# Editing a minibinder against a *Nonlabens ulvanivorans* protein

The target is the secretion system C-terminal sorting domain-containing protein from *Nonlabens ulvanivorans*, or possibly one domain of it.

Target sequence: MFLYAQILVVEYTYNDPECCPSNQHPTTTRVNVTGTSLQILIPATAYCLSYRVGTICPDFREPIWTAKVCQTCRGIGIVPKNENIGNTKISPNPSNGVTTFTFESSDIKLHKIIIYNLNGIEVEIIDIPDYKESIYKKTWDGKDILKKGVYFVSFQTSKGKKVEKLIIK

Starting binder: NPDDPYRLTFHLAPTSEGDEAPIEEAEDGSALLRFRILLNEDDEAIVEDLLRFPDGEVIRVRVHRRRIR

Folding the sequences together gives this model.
């Protein structure tokens, strides 16, 4: 039972070849977490970070682990930016709730738009029908759905996801 | 500056019933990547994961990455 007063451990790996191609040597570090948060510093040259979470065993046996998760470290070395998936636009922004989402790409198609609140909860999902044109525009009326605030809009495409900030005034 | 280190802050919390909202799953069901938000391109990102232990218990991990200047 790991519900209360647990001591957790985070194991993370720099330059993890399981997460992306790398010719740098992987470095794995284990850090105990005695509260609800852990702060680490990672070097600017680190690439392809991964981590897993474990429970600490009092008899020094190996912790019981979650699966490993790859945490892409954009901006740490040579990592392709998501800008190659297409051009995204939200207008007007700030919006009163009636909002046009625009995606443009010559070879990548938009499949779905997901709107998240600041806590990462999906507040709306907009499925995109098949289309042939290089630009797709969707005007959506969110006046009765979105309260005033900041939202994150994920443009989900065949080649990846791109996130834009939406402000409802 | 590309030579500046990054700070990673892991916020670990037990899940609640409200965290059951639909989330992208890994193929083996071992991790659920909820979303990634890029707040200042190369300087700041937030990623939230739901991770499953072998006994089925789930932990929420929010990783806040920030470049230190």
């Amino acid at each position: 039972m790991f519900l209360y007063a647990q001591i957790l451990v985070v194991e993370y790996t720099y330059n993890d070849p399981e997460c992306c191609p790398s010719n740098q040597h992987p470095t794995t570090t284990r850090v105990n977490v005695t509260g609800t948060s852990l702060q680490i510093l990672i070097p600017a040259t680190a690439y392809c970070l991964s981590y897993r979470v474990g429970t600490i065993c009092p008899d020094f046996r190996e912790p019981i682990w979650t699966a490993k998760v790859c945490q892409t470290c954009r901006g740490i070395g040579i990592v392709p930016k998501n800008e190659n998936i297409g051009n995204t636009k939200i207008s007007p922004n700030p919006s009163n709730g009636v909002t046009t989402f625009t995606f443009e790409s010559s070879d990548i198609k938009l499949h779905k738009i997901i709107i998240y609140n600041l806590n990462g909860i999906e507040v709306e999902i907009i499925d995109i029908p098949d289309y042939k044109e290089s630009i797709y525009k969707k005007t959506w009326d969110g006046k009765d759905i979105l309260k005033k605030g900041v939202y994150f809009v994920s443009f989900q495409t065949s080649k990846g996801k791109k996130v834009e900030k939406l402000i409802i005034k | 500056n590309p030579d500046d280190p990054y700070r990673l802050t892991f916020h670990l919390a037990p899940t609640s019933e409200g965290d059951e909202a639909p989330i992208e799953e890994a193929e083996d069901g071992s991790a659920l990547l909820r979303f990634r938000i890029l707040l200042n391109e190369d300087d700041e990102a937030i990623v939230e994961d739901l991770l499953r232990f072998p006994d089925g218990e789930v932990i929420r991990v929010r990783v806040h990455r920030r470049r230190i200047r």

All structures and changes in binding described here are computed predictions, with nothing measured in a laboratory.

## Round 1: arginine 62 to lysine

The binder's Arg62, in its fifth strand, makes no lasting contact with the target. What follows from changing arginine 62 to lysine?

Result: The modelled interface is about as good as before, so the starting design remains the running best. The binder shifts its position, but Lys62 finds no steady partner either. Exchanging one long, positive side chain for another probably matters little where neither engages the target.

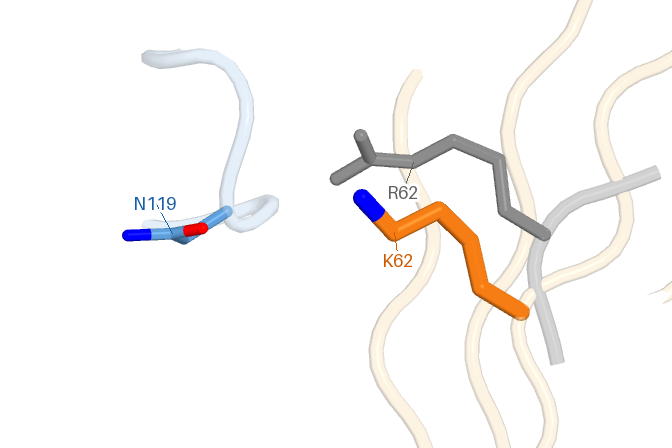
Arginine 62 to lysine near the target's Asn119, with the old side chain in gray, the new one in orange and target residues in blue. Each close-up shows one of several predicted models, with close polar atoms joined by dashes; the description keeps to bonds found in a majority of the models.

## Round 2: glutamate 48 to glutamine

Glu48, in the binder's fourth strand, has no regular partner on the target. Does it matter if glutamate 48 to glutamine removes its charge?

Result: The modelled interface holds level, and the edit is not kept. Gln48 grazes the target's Asn119. In a shifted pose, the binder's Tyr6 meets the target's Ala44 and its Arg65 meets Ile76, without a net gain. The charge here seems dispensable.

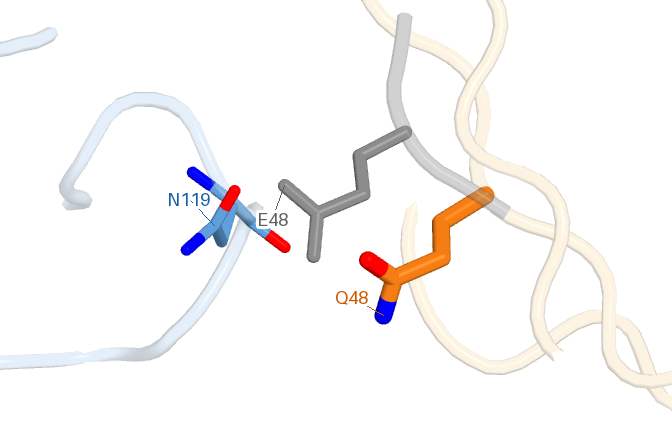
Glutamate 48 to glutamine, beside the target's Asn119.

## Round 3: arginine 62 to serine

Arginine 62 to serine puts a short, neutral side chain in place of the binder's unengaged Arg62. How does this compare with the running best?

Result: There is no real change in the modelled interface, and Arg62 stays. Ser62 hydrogen-bonds to the backbone of the target's Asn119. The binder also moves, bringing its Ile37, Leu38 and Ile46 against the target's Val163, Val79 and Phe152, respectively. Since arginine, lysine and serine fare alike, the position appears tolerant, and extra contacts need not mean a better design.

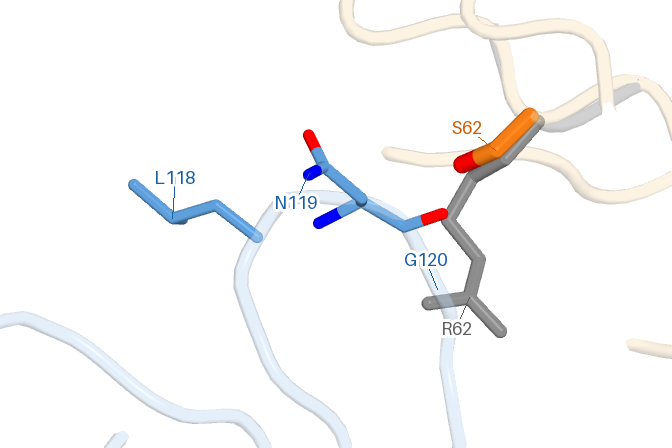
Arginine 62 to serine near the target's Leu118, Asn119 and Gly120, with the old binder laid onto the new pose.

## Round 4: arginine 67 to asparagine

Arg67, near the end of the binder's fifth strand, also lacks a stable target contact. What does arginine 67 to asparagine do?

Result: The modelled interface deteriorates sharply, and the edit is dropped. The variant cannot be placed on the target with confidence, which the old contacts do not explain. Asparagine is generally a poor strand former, so an effect on the binder's own fold is one possibility.

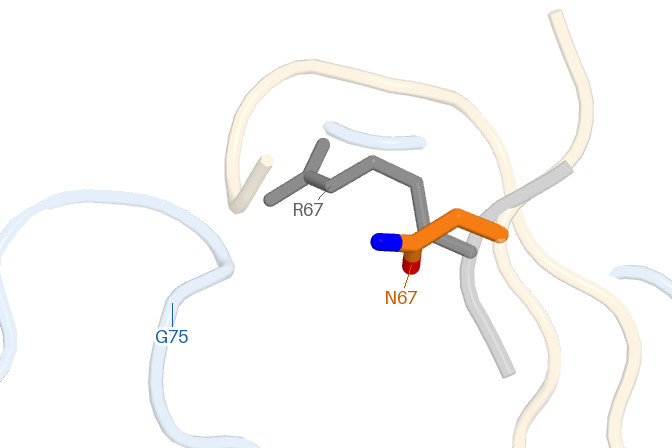
Arginine 67 to asparagine near the target's Gly75, with the variant laid onto the earlier design's pose.

## Round 5: proline 5 to tyrosine

At the start of the binder's first strand, Pro5 lightly touches the target's Ile42 and Ala44. What is the effect of proline 5 to tyrosine?

Result: The modelled interface improves, and this variant becomes the running best. Tyr5 rests against the target's Leu41. As the pose adjusts, the binder's Asp4 forms a backbone hydrogen bond with the target's Ala44, and both Asp4 and Tyr6 pack against that alanine.

Proline restricts the backbone and has no amide hydrogen to donate. Removing it plausibly lets the binder's strand pair further along the target.

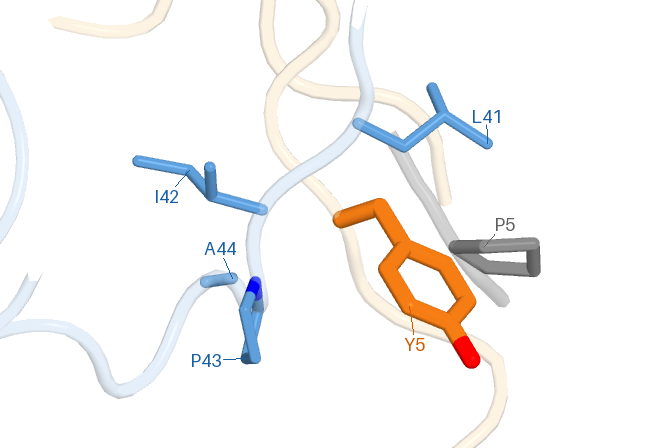
Proline 5 to tyrosine, alongside the target's Leu41, Ile42, Pro43 and Ala44.

## Round 6: tyrosine 5 to tryptophan

The binder's Tyr5 now lies against the target's Leu41. How does the larger ring introduced by tyrosine 5 to tryptophan fare?

Result: The modelled interface neither improves nor deteriorates appreciably, so Tyr5 is retained. With some movement of the binder, Trp5 covers the target's Leu41, Ile42 and Pro43. There is apparently room for a bigger ring, but little reward for the added coverage.

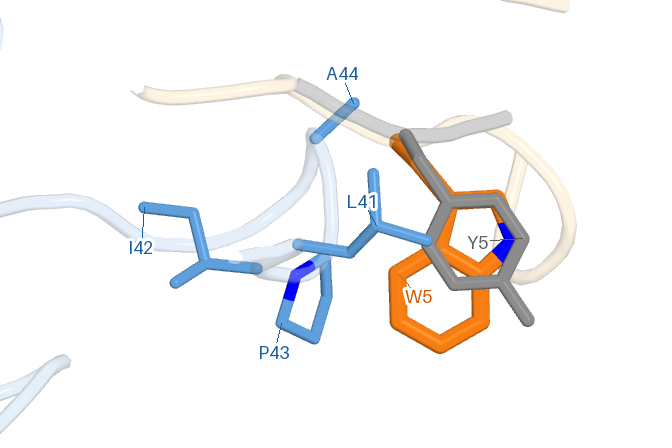
Tyrosine 5 to tryptophan by the target's Leu41, Ile42 and Pro43, with the old binder laid onto the new pose.

## Round 7: tyrosine 5 to lysine

Tyrosine 5 to lysine replaces the binder's ring on the target's Leu41 with a flexible, charged chain. How does the design respond?

Result: Again the modelled interface is essentially unchanged, and the running best keeps Tyr5. Lys5 only brushes the target from Leu41 to Ala44. The binder's Asp4 stops packing against Ala44, while its Arg36 reaches the target's Gly75.

Tyrosine, tryptophan and lysine perform similarly despite their differences. This suggests that the gain in round 5 owes more to losing proline than to adding a ring.

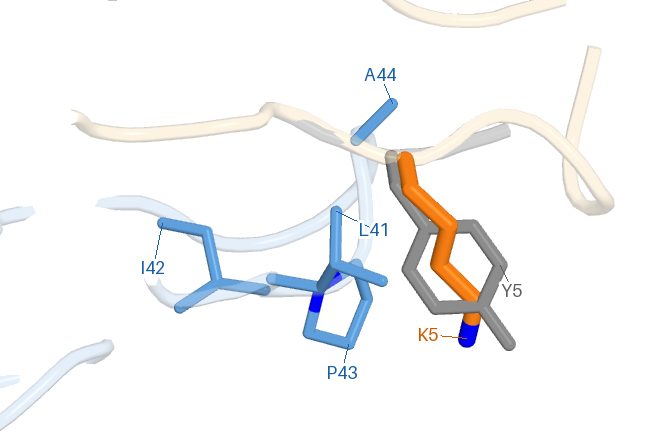
Tyrosine 5 to lysine near the target's Leu41 to Ala44, with the old binder laid onto the new pose.

## Round 8: leucine 51 to glutamate

Leu51, in the binder's fourth strand, sits against the target's Tyr51, Thr66 and Val69. What comes of leucine 51 to glutamate?

Result: The modelled interface deteriorates severely, and the edit is rejected. No reliable bound arrangement emerges, so there are no new contacts to inspect. Leucine probably suits this largely nonpolar patch, where a carboxylate would lose access to water with no positive partner to compensate.

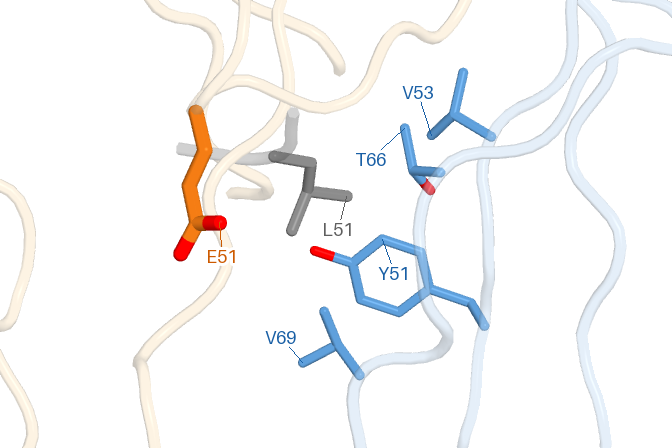
Leucine 51 to glutamate among the target's Tyr51, Val53, Thr66 and Val69, with the variant laid onto the earlier design's pose.

## Round 9: leucine 38 to methionine

In the running best, Leu38 of the binder's third strand leans on the target's Gly75 and Ile76. Does leucine 38 to methionine make a difference?

Result: The modelled interface stays much the same, and Leu38 remains. Met38 makes no consistent contact with the target. Because the leucine's packing disappears at no evident cost, it is likely peripheral.

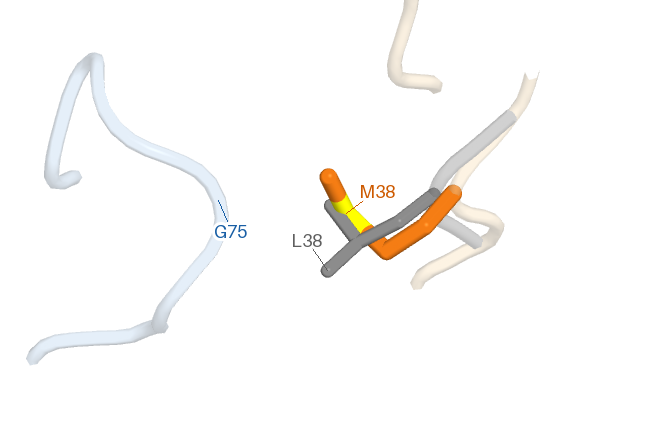
Leucine 38 to methionine near the target's Gly75, with the old binder laid onto the new pose.

## Round 10: valine 63 to threonine

Val63, in the binder's fifth strand, packs against the target's Tyr51. What happens when valine 63 to threonine swaps a methyl group for a hydroxyl?

Result: With the modelled interface roughly level, the edit is not carried forward. Thr63 hydrogen-bonds to the target's Gln71 instead of packing on Tyr51. The two side chains have similar shapes, and the polar contact may simply offset the lost nonpolar one.

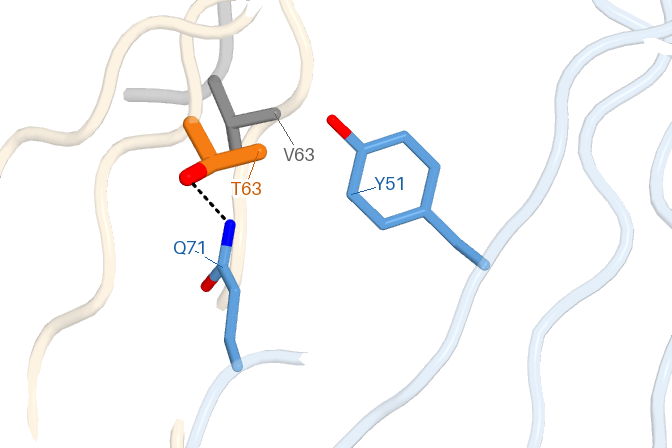
Valine 63 to threonine, with the target's Tyr51 and Gln71.

## Round 11: tyrosine 6 to methionine

Tyr6, in the binder's first strand, forms a backbone hydrogen bond with the target's Ile42 and packs against Ile42 and Ala44. Where does tyrosine 6 to methionine leave the design?

Result: The modelled interface is comparable to that of the running best, which keeps Tyr6. Met6 preserves the hydrogen bond and the packing with Ile42, losing the contact with Ala44. Backbone pairing and some nonpolar bulk seem sufficient here.

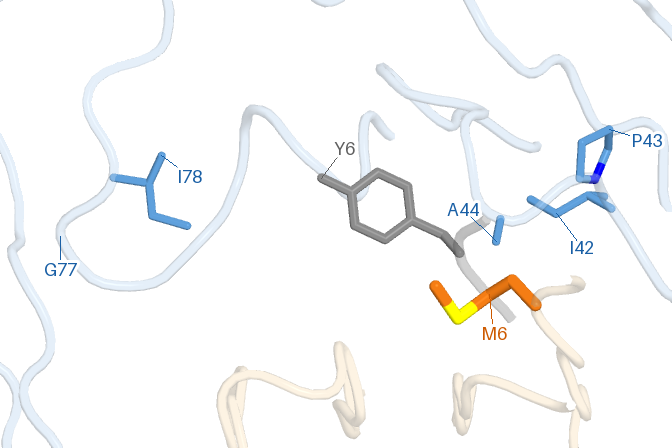
Tyrosine 6 to methionine, near the target's Ile42, Pro43, Ala44, Gly77 and Ile78.

## Round 12: phenylalanine 10 to asparagine

Further along that binder strand, Phe10 nestles among the target's Val10, Leu38, Ile40 and Tyr51, and its backbone hydrogen-bonds to that of Leu38. What does phenylalanine 10 to asparagine bring?

Result: A large deterioration of the modelled interface follows, and Phe10 stays. The prediction no longer settles on a convincing pose. Asparagine could in principle make the same backbone bond, so the likely cause is the side chain: a small polar amide cannot fill a hydrophobic site as a phenyl ring does.

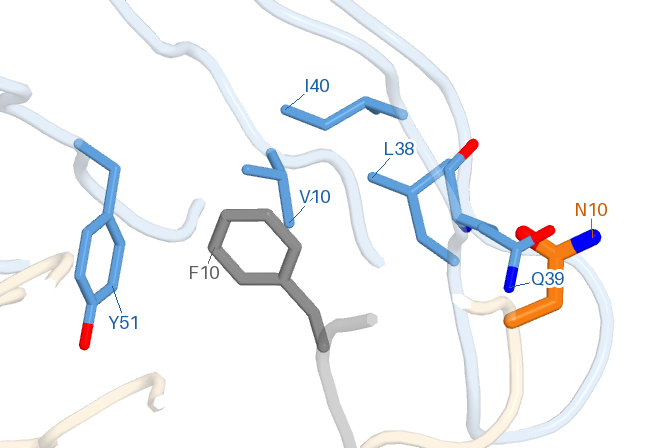
Phenylalanine 10 to asparagine among the target's Val10, Leu38, Ile40 and Tyr51, with the variant laid onto the earlier design's pose.

## Round 13: isoleucine 46 to leucine

Ile46, in the binder's fourth strand, just reaches the target's Phe152. Does the different branching of isoleucine 46 to leucine matter?

Result: The modelled interface shows no clear change, and the edit is set aside. Leu46 packs more fully against Phe152. In the altered pose, the binder's Pro14, Leu38 and Arg62 touch the target's Met1, Val79 and Gly120, respectively. These contacts presumably add little to the main binding surface.

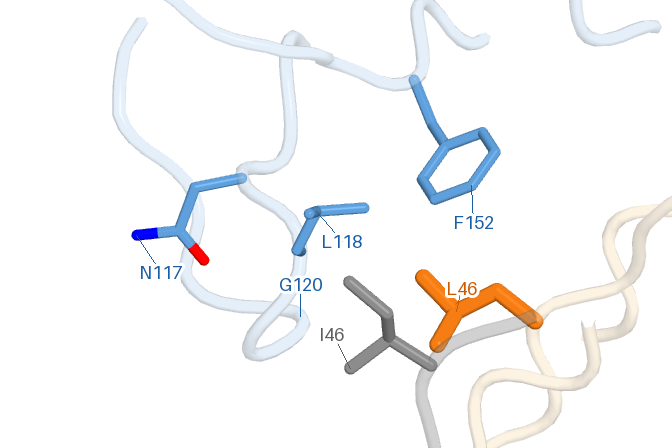
Isoleucine 46 to leucine, near the target's Asn117, Leu118, Gly120 and Phe152.

## Round 14: phenylalanine 53 to isoleucine

Phe53, in the binder's fourth strand, contacts the target's Leu3, Val53, Gly54, Thr55, Ile64, Trp65 and Thr66. How does phenylalanine 53 to isoleucine compare?

Result: The modelled interface deteriorates, so the running best keeps Phe53. Ile53 only skims the target's Thr55, Ile64 and Thr66, and the binder's Asp4 loses its packing against the target's Ala44. Being hydrophobic is apparently not enough: this site seems to need the reach and flat face of a ring.

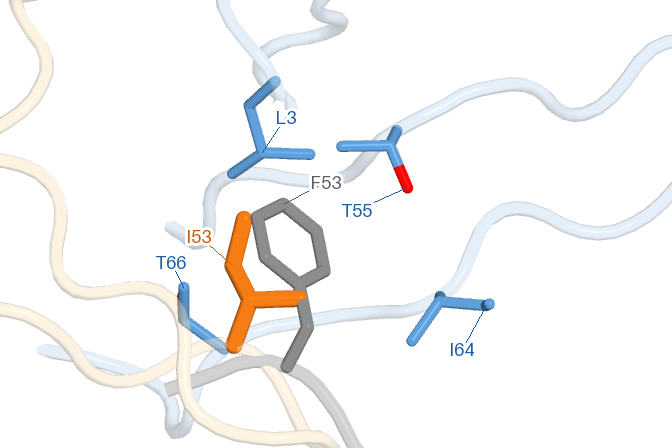
Phenylalanine 53 to isoleucine by the target's Leu3, Thr55, Ile64 and Thr66, with the old binder laid onto the new pose.

## Round 15: phenylalanine 35 to arginine

Phe35, in the binder's third strand, rests on the target's Asn119 and Gly120. What is the outcome of phenylalanine 35 to arginine?

Result: The modelled interface improves, making this the new running best, with Tyr5 carried along. Arg35 hydrogen-bonds to the backbone of the target's Cys70, and the pose shifts so that the binder's Ser30 packs against the target's Thr66.

The phenyl ring may gain little from a polar loop, whereas arginine is long and can donate a hydrogen bond to a backbone carbonyl. The new bond and the repositioning come together, so either could contribute.

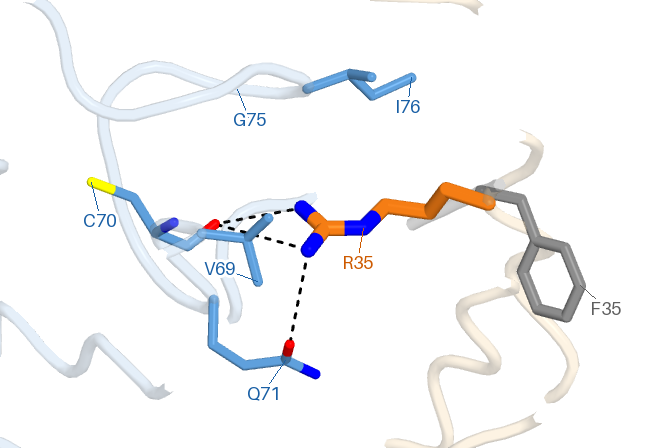
Phenylalanine 35 to arginine near the target's Val69, Cys70 and Gln71, with the old binder laid onto the new pose.

## Round 16: leucine 51 to tryptophan

The binder's Leu51 still contacts the target's Tyr51, Thr66 and Val69. What happens with leucine 51 to tryptophan, which adds aromatic bulk?

Result: The modelled interface deteriorates, and Leu51 is kept. Trp51 lies against the target's Thr66, Ala67 and Ile78, and the binder moves. Its Ala26, Asp28 and Ser30 engage the target's Lys81 through packing, a salt bridge and a hydrogen bond, respectively. However, the binder's Arg35 and Asp49 lose their hydrogen bonds to the target's Cys70 and Tyr51, and Ser30 leaves Thr66.

Tryptophan is probably too large for leucine's place. Together with round 8, this points to a site selective for both size and nonpolar character.

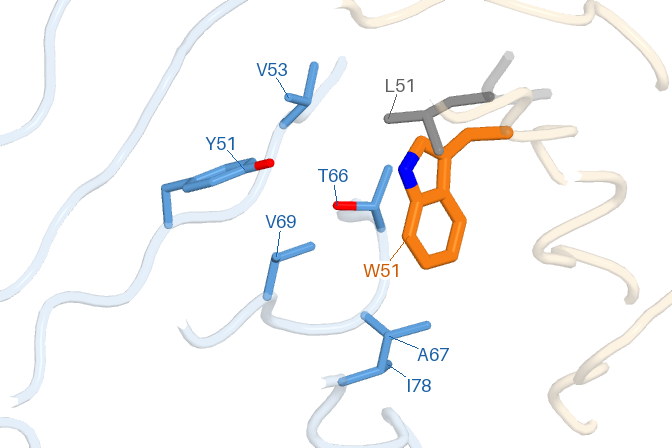
Leucine 51 to tryptophan, amid the target's Tyr51, Val53, Thr66, Ala67, Val69 and Ile78.

## What the target wants from a binder

The best design overall comes from round 15 and combines proline 5 to tyrosine with phenylalanine 35 to arginine. Its modelled interface is confidently predicted and greatly improved over the start.

Final binder: NPDDYYRLTFHLAPTSEGDEAPIEEAEDGSALLRRRILLNEDDEAIVEDLLRFPDGEVIRVRVHRRRIR

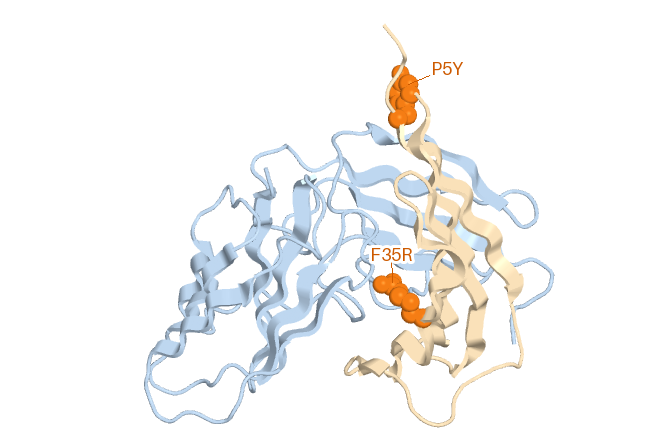
The whole final complex, with the target in pale blue, the binder in pale orange and the side chains that differ from the start as orange spheres.

The predictions favor a binder that pairs its backbone with the target's. The binder's Asp4, Tyr6, Leu8, Phe10 and Leu12 hydrogen-bond to the target's Ala44, Ile42, Ile40, Leu38 and Thr36, respectively. Binder position 5 accepts varied side chains but does less well with proline, and position 6 takes tyrosine or methionine.

Hydrophobic side chains of the right shape appear to carry the interface. The predictions favor a phenyl ring at binder position 10, against the target's Val10, Leu38, Ile40 and Tyr51, and another at 53, between the target's Val53 to Thr55 and Ile64 to Thr66. They favor a medium aliphatic residue at 51, against the target's Tyr51, Thr66 and Val69. At 35 they prefer arginine, which reaches the backbone of the target's Cys70. The binder's Asp49 also hydrogen-bonds to the target's Tyr51, though no edit tests it directly.

Binder positions 38, 46, 48, 62 and 63 tolerate the edits tried without gaining from them. The predictions argue against a small polar residue at 10, a negative charge or a bulky ring at 51, a shorter branched side chain at 53 and, for reasons the contacts leave open, asparagine at 67.